# Design review: a minibinder for TEN1

The target was the CST complex subunit TEN1 from Cunninghamellaceae, or possibly one domain of it: MSSVPSGKPVLLQDLVANADLYDNTSIRVTGKLTLLENTAMVEYKHASLRLNTELVDVSAPTGAMIQCIGEVKYDVNVGQLVLTPRILKMVETMDMEIYEKAVKLLNQYQQST

The starting design was a 63-residue minibinder: QISEAIRKVIKELLKEVKKKYPDEKAKPALLEVIRYFLEGDDDDDEEEIKELQKVLKKIFKNQ

The site centred on a TEN1 helix presenting Ile98, Tyr99, Ala102, Val103, Leu105, Leu106 and Tyr109, a largely hydrophobic surface covered by the binder's first two helices. The target's acidic Asp95 and Glu97 lay at one end, while strands bearing Arg28, Arg86 and Lys89 faced an acidic binder loop.

All structures and binding effects described here were computed by a model, and none was measured experimentally. Each variant made one swap in the incumbent, the best design up to that point.

## 1. Valine 9 to isoleucine

Val9, on binder helix 1, touched the target's Ala102, Leu105, Leu106 and Tyr109. Isoleucine was predicted to be neutral, and the starting design stayed. The larger side chain kept all but Ala102, so its extra carbon apparently added nothing useful.

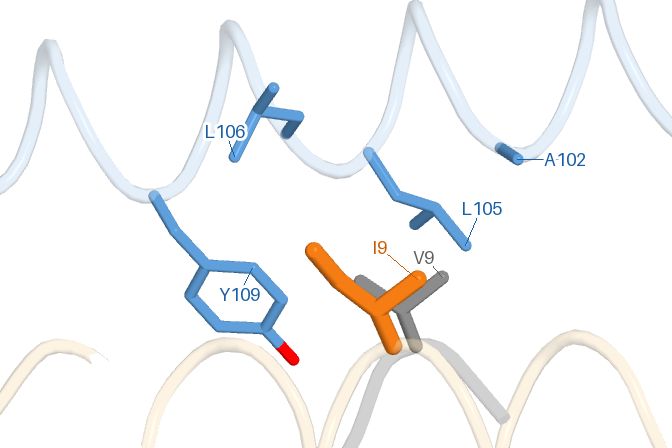
Valine 9 (gray) to isoleucine (orange), with target Ala102, Leu105, Leu106 and Tyr109 in blue. Dashes in these pictures mark polar contacts in a single prediction; only those that persist from model to model count as bonds in the text.

## 2. Tyrosine 36 to asparagine

On helix 2, Tyr36 lay against TEN1's Lys89, Val91 and Met94, with backbone hydrogen bonds to Arg28 and Gln67. Predicted affinity increased, and this variant became the incumbent.

Asn36 kept the backbone bonds and the Met94 contact, and hydrogen-bonded to Lys89. In the binder loop, Leu38 took over Glu39's backbone bond to target Arg28, and Gly40 bonded to target Ser6. A small polar residue probably suited this polar edge better than a bulky ring.

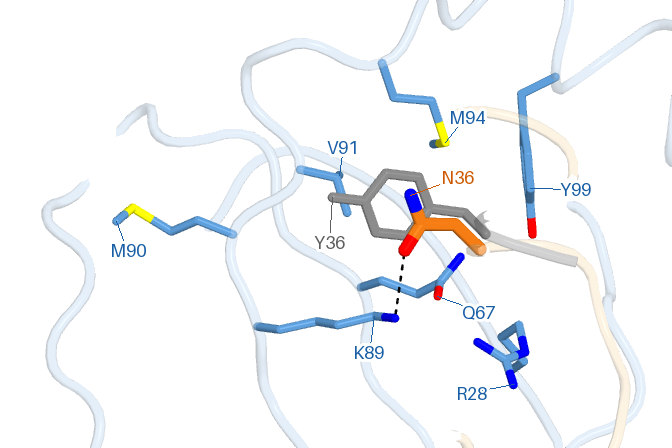
Tyrosine 36 to asparagine, near target Arg28, Gln67, Lys89 and Met94.

## 3. Lysine 8 to arginine

Lys8, on helix 1, rested against target Tyr109. The modelled interface deteriorated. Arginine kept that contact, but the binder's Gly40 lost backbone bonds to target Ser6 and Arg28. The local contacts did not explain the result.

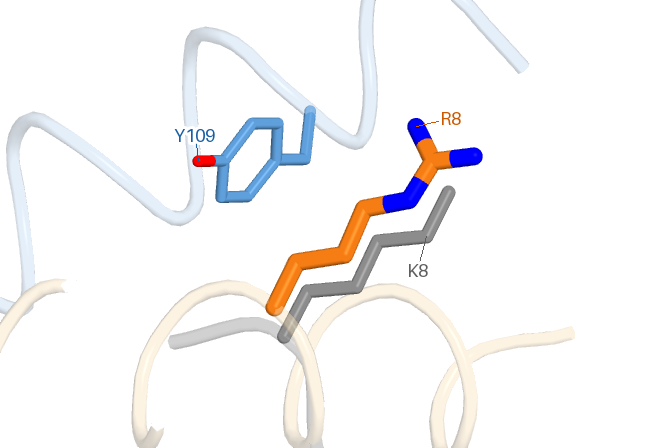
Lysine 8 to arginine, beside target Tyr109.

## 4. Glutamate 39 to serine

Loop residue Glu39 touched target Pro5. The swap was predicted to be deleterious. Ser39 gained a backbone bond to target Arg28, while the binder's Leu38 and Gly40 lost theirs to Arg28 and Ser6, suggesting a less favorable loop arrangement.

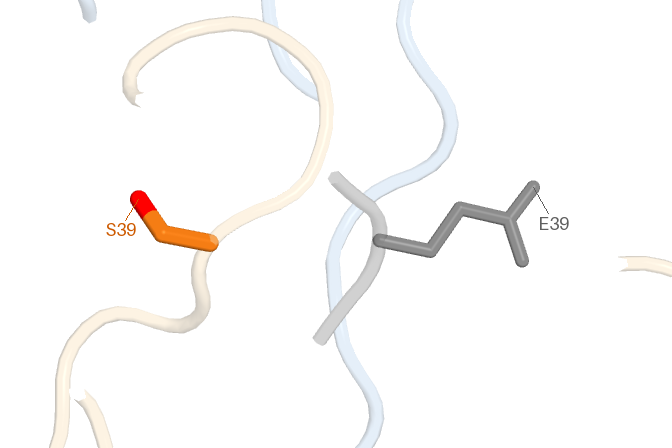
Glutamate 39 to serine, with the old binder overlaid on the new pose.

## 5. Leucine 13 to valine

From helix 1, Leu13 reached TEN1's Ile98, Lys101, Ala102 and Leu105. Predicted affinity decreased sharply. Valine made no steady target contact and was probably too short to span the gap. The binder's Asn36 also lost its bond to target Lys89.

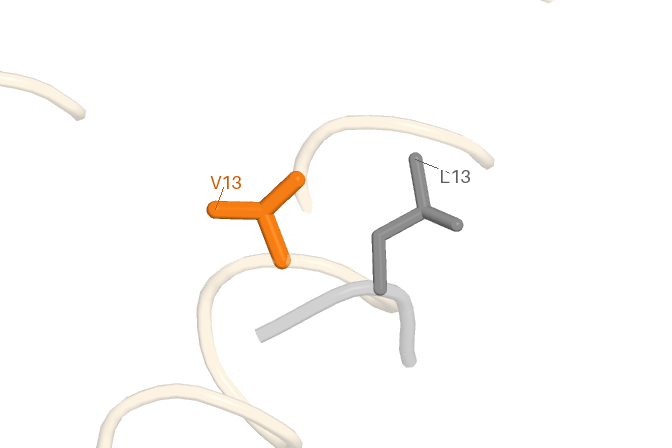
Leucine 13 to valine, with the old binder overlaid on the new pose.

## 6. Tyrosine 21 to leucine

Tyr21, in the loop after helix 1, hydrogen-bonded to target Asp95. The variant was expected to be a weaker binder. It adopted a different pose in which Leu21 had no lasting contact, plausibly because its side chain cannot hydrogen-bond.

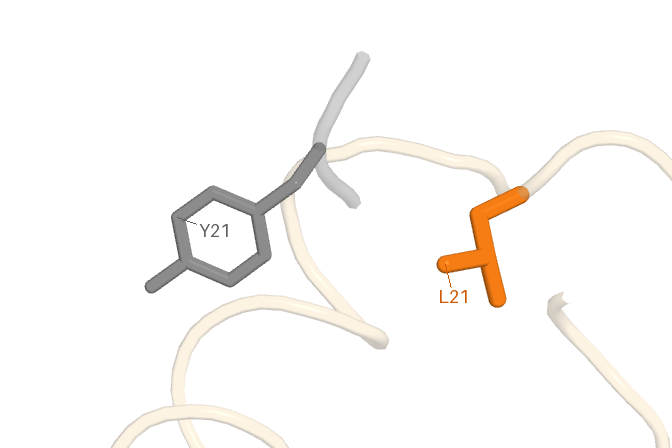
Tyrosine 21 to leucine, with the old binder superposed on the new pose.

## 7. Phenylalanine 37 to lysine

Phe37, on helix 2, sat among the target's Pro9, Tyr99, Ala102, Val103 and Leu106. Lysine was predicted to be strongly deleterious. The binder could not be placed reliably, likely reflecting the cost of burying a charge in a hydrophobic pocket.

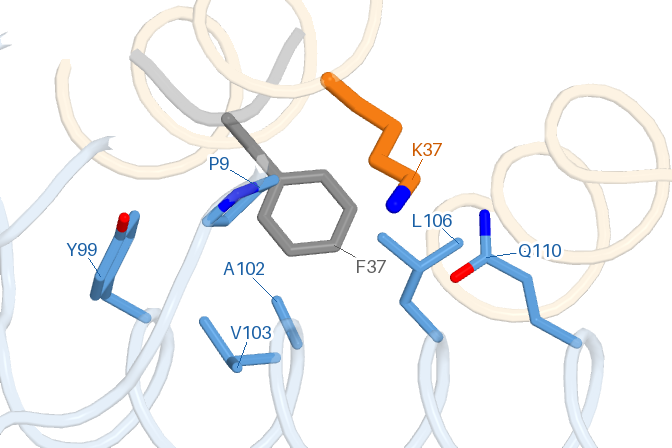
Phenylalanine 37 to lysine, overlaid on the earlier pose near target Pro9, Tyr99, Val103 and Leu106.

## 8. Valine 17 to asparagine

Val17, on helix 1, touched target Ile98. The modelled interface deteriorated severely. Asparagine held no steady contact, and the binder's Lys20 and Tyr21 both lost their links to target Asp95. The small hydrophobic contact may have kept these polar neighbors in position.

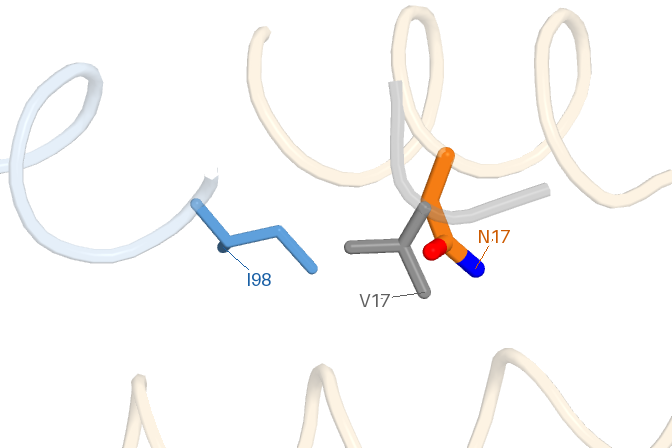
Valine 17 to asparagine, beside target Ile98.

## 9. Valine 33 to tyrosine

On helix 2, Val33 lay against TEN1's Ile98 and Tyr99. The variant was expected to be a much weaker binder. No dependable binding geometry emerged, presumably because the ring was too large for the space.

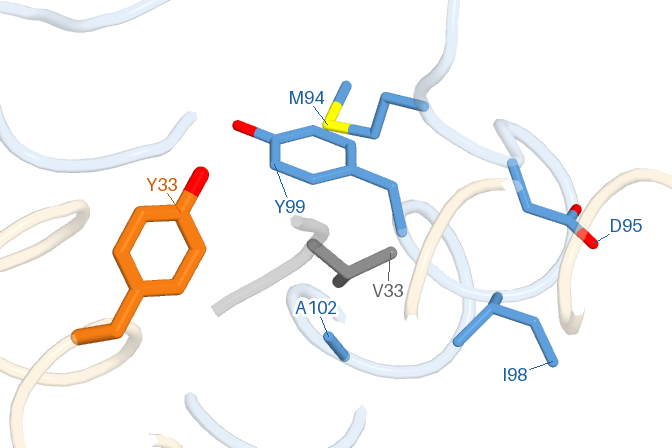
Valine 33 to tyrosine, overlaid on the earlier pose near target Met94, Ile98 and Tyr99.

## 10. Tyrosine 21 to asparagine

This swap replaced the tyrosine bonded to target Asp95 with a shorter polar residue. Predicted affinity decreased. As with leucine, the pose changed and the position lost steady contact, suggesting that it needed reach as well as a hydrogen-bond donor.

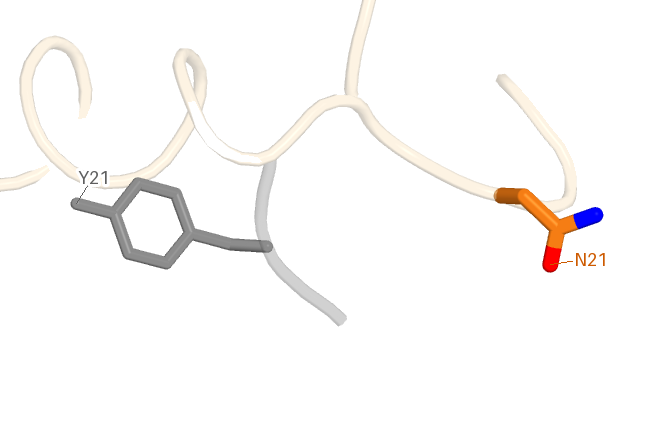
Tyrosine 21 to asparagine, with the old binder superposed on the new pose.

## 11. Valine 33 to leucine

Leucine lengthened the aliphatic side chain touching target Ile98 and Tyr99. It was predicted to be strongly deleterious. Leu33 kept both contacts and added target Met94, but the binder's Leu13 lost target Ile98, Lys101 and Leu105. The extra bulk may have pushed helix 1 away.

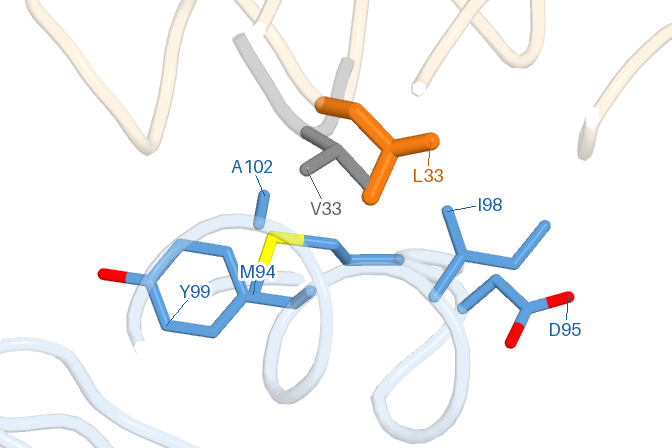
Valine 33 to leucine, near target Met94, Ile98 and Tyr99.

## 12. Valine 33 to isoleucine

Isoleucine added a carbon while preserving valine's branching beside target Ile98 and Tyr99. The modelled interface deteriorated, though less than with leucine. Both contacts survived, but binder Leu13 lost the same partners. Every larger residue tried here fared worse, implying a tight space.

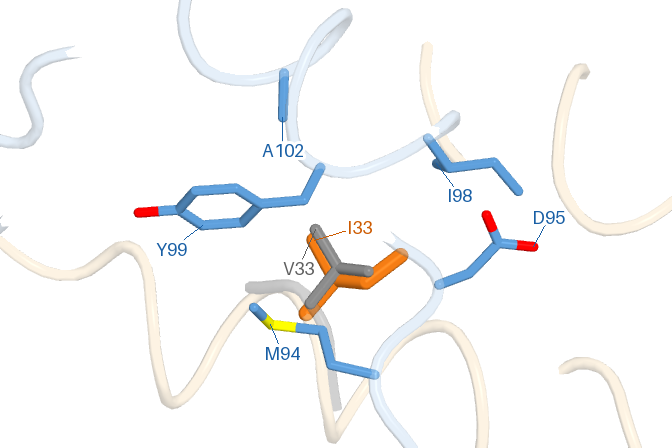
Valine 33 to isoleucine, near target Met94, Ile98 and Tyr99.

## 13. Phenylalanine 37 to leucine

The Phe37 ring occupied the pocket formed by TEN1's Pro9, Tyr99, Ala102, Val103 and Leu106. Leucine was predicted to be beneficial, and it joined Asn36 in the incumbent.

Leu37 retained all those partners. On helix 1, Ile6 reached target Leu106 and Glu12 hydrogen-bonded to target Tyr109, although Leu13 lost target Ile98 and Lys101. A smaller hydrophobic residue may have let the helices settle differently while keeping the pocket filled.

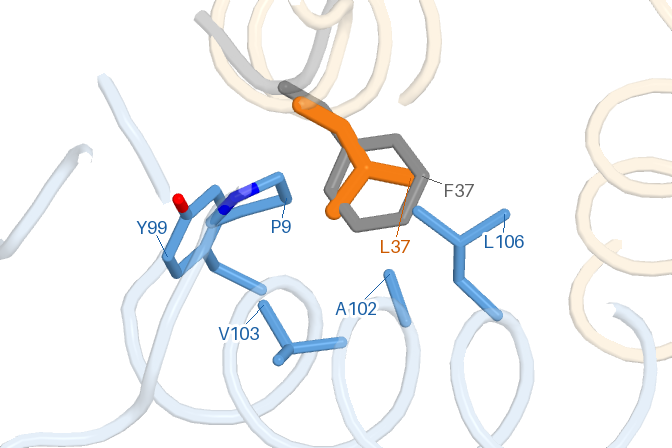
Phenylalanine 37 to leucine, among target Pro9, Tyr99, Ala102, Val103 and Leu106.

## 14. Leucine 37 to isoleucine

This swap moved the branch point of the side chain in that same pocket. Predicted affinity was essentially unchanged, and leucine stayed. Isoleucine touched only target Tyr99 and Leu106, so the pocket appeared to tolerate different aliphatic shapes.

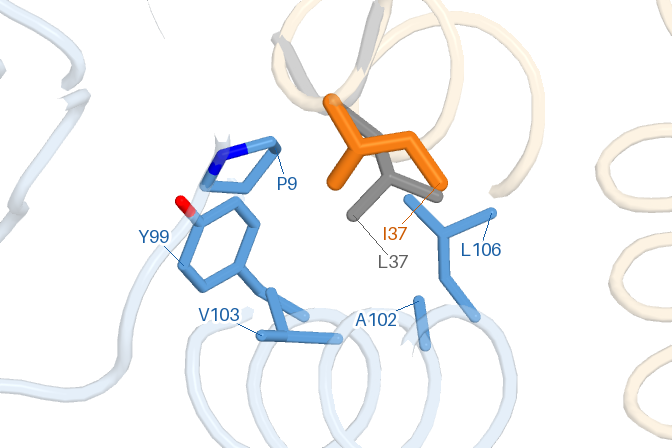
Leucine 37 to isoleucine, among target Pro9, Tyr99, Ala102, Val103 and Leu106.

## 15. Aspartate 42 to glycine

Loop residue Asp42 only grazed the target's Arg28, Ile69 and Ile87. The swap was predicted to be neutral and was not kept. Glycine made no steady contact, and its neighbors lost links to target Ser6 and Lys89, apparently at little net cost.

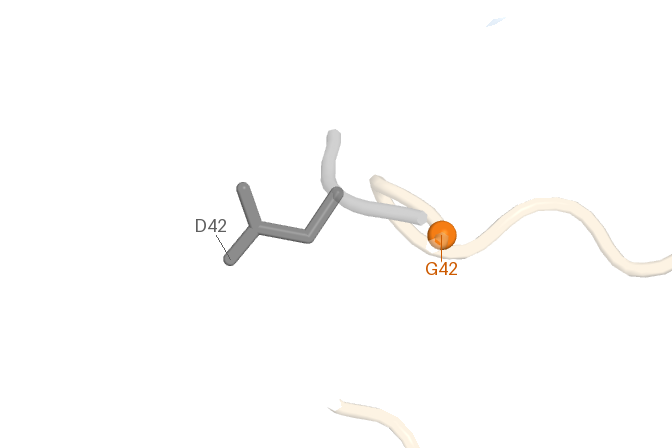
Aspartate 42 to glycine, with the old binder overlaid on the new pose.

## 16. Lysine 8 to arginine

With Leu37 now in place, Lys8 still touched target Tyr109. The modelled interface held steady, and lysine stayed. Arginine preserved the contact, this time without losses elsewhere, so its effect seemed to depend on the surrounding design.

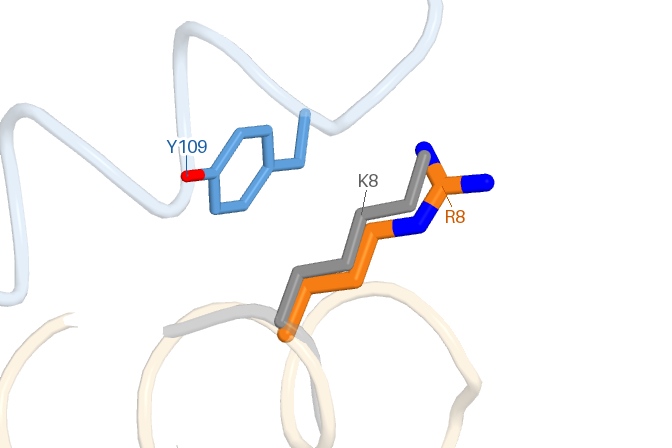
Lysine 8 to arginine, beside target Tyr109.

## 17. Leucine 13 to tryptophan

In this incumbent, Leu13 contacted target Ala102 and Leu105. Predicted affinity decreased steeply. The binder's placement became uncertain, suggesting that tryptophan overfilled a space that valine had underfilled.

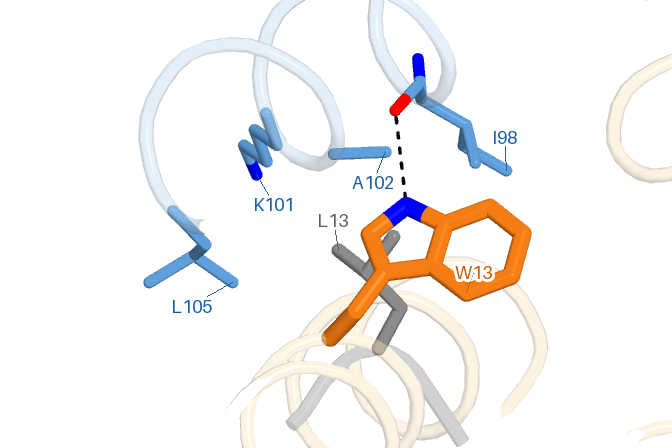
Leucine 13 to tryptophan, near target Ile98, Lys101, Ala102 and Leu105.

## 18. Lysine 20 to histidine

At the end of helix 1, Lys20 formed salt bridges with TEN1's Asp95 and Glu97. The variant was expected to be a weaker binder. Both bridges disappeared, probably because histidine is shorter and mostly uncharged at neutral pH.

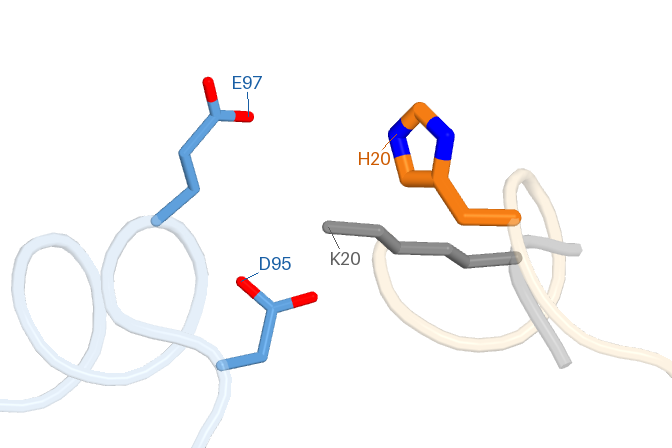
Lysine 20 to histidine, near target Asp95 and Glu97.

## The final design

The best design was variant 13, combining tyrosine 36 to asparagine with phenylalanine 37 to leucine: QISEAIRKVIKELLKEVKKKYPDEKAKPALLEVIRNLLEGDDDDDEEEIKELQKVLKKIFKNQ

It was expected to be a much stronger binder than the starting design, and its interface was modelled with confidence.

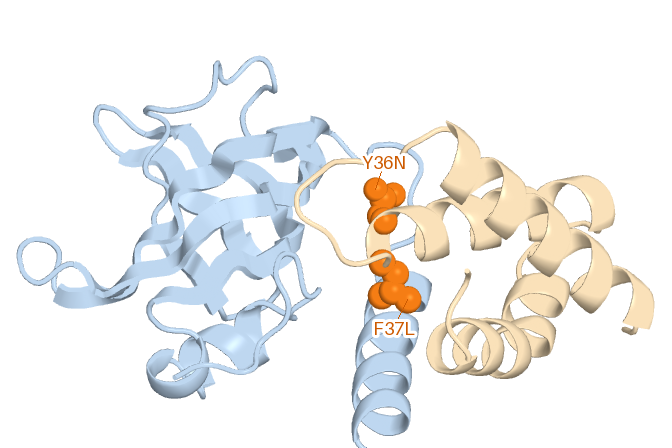
The final complex, with the target pale blue, the binder pale orange, and binder Asn36 and Leu37 as orange spheres.

## What TEN1 wants from a binder

The predictions favored a closely fitted aliphatic core against the target helix, carried by binder positions 9, 13, 17, 33 and 37. Valine or isoleucine served at 9, and leucine or isoleucine at 37. Leu13, Val17 and Val33 outperformed every replacement tried.

Around that core, the models preferred polar residues matched to their partners: a long, positive side chain at 20 for target Asp95 and Glu97, tyrosine at 21 for Asp95, and asparagine over tyrosine at 36 for target Lys89. In the binder loop, Glu39 was better than serine, whereas the Asp42 side chain was dispensable.

The predictions argued most strongly against enlarging position 33, making 13 as small as valine or as large as tryptophan, and placing a polar residue at 17 or a charge at 37.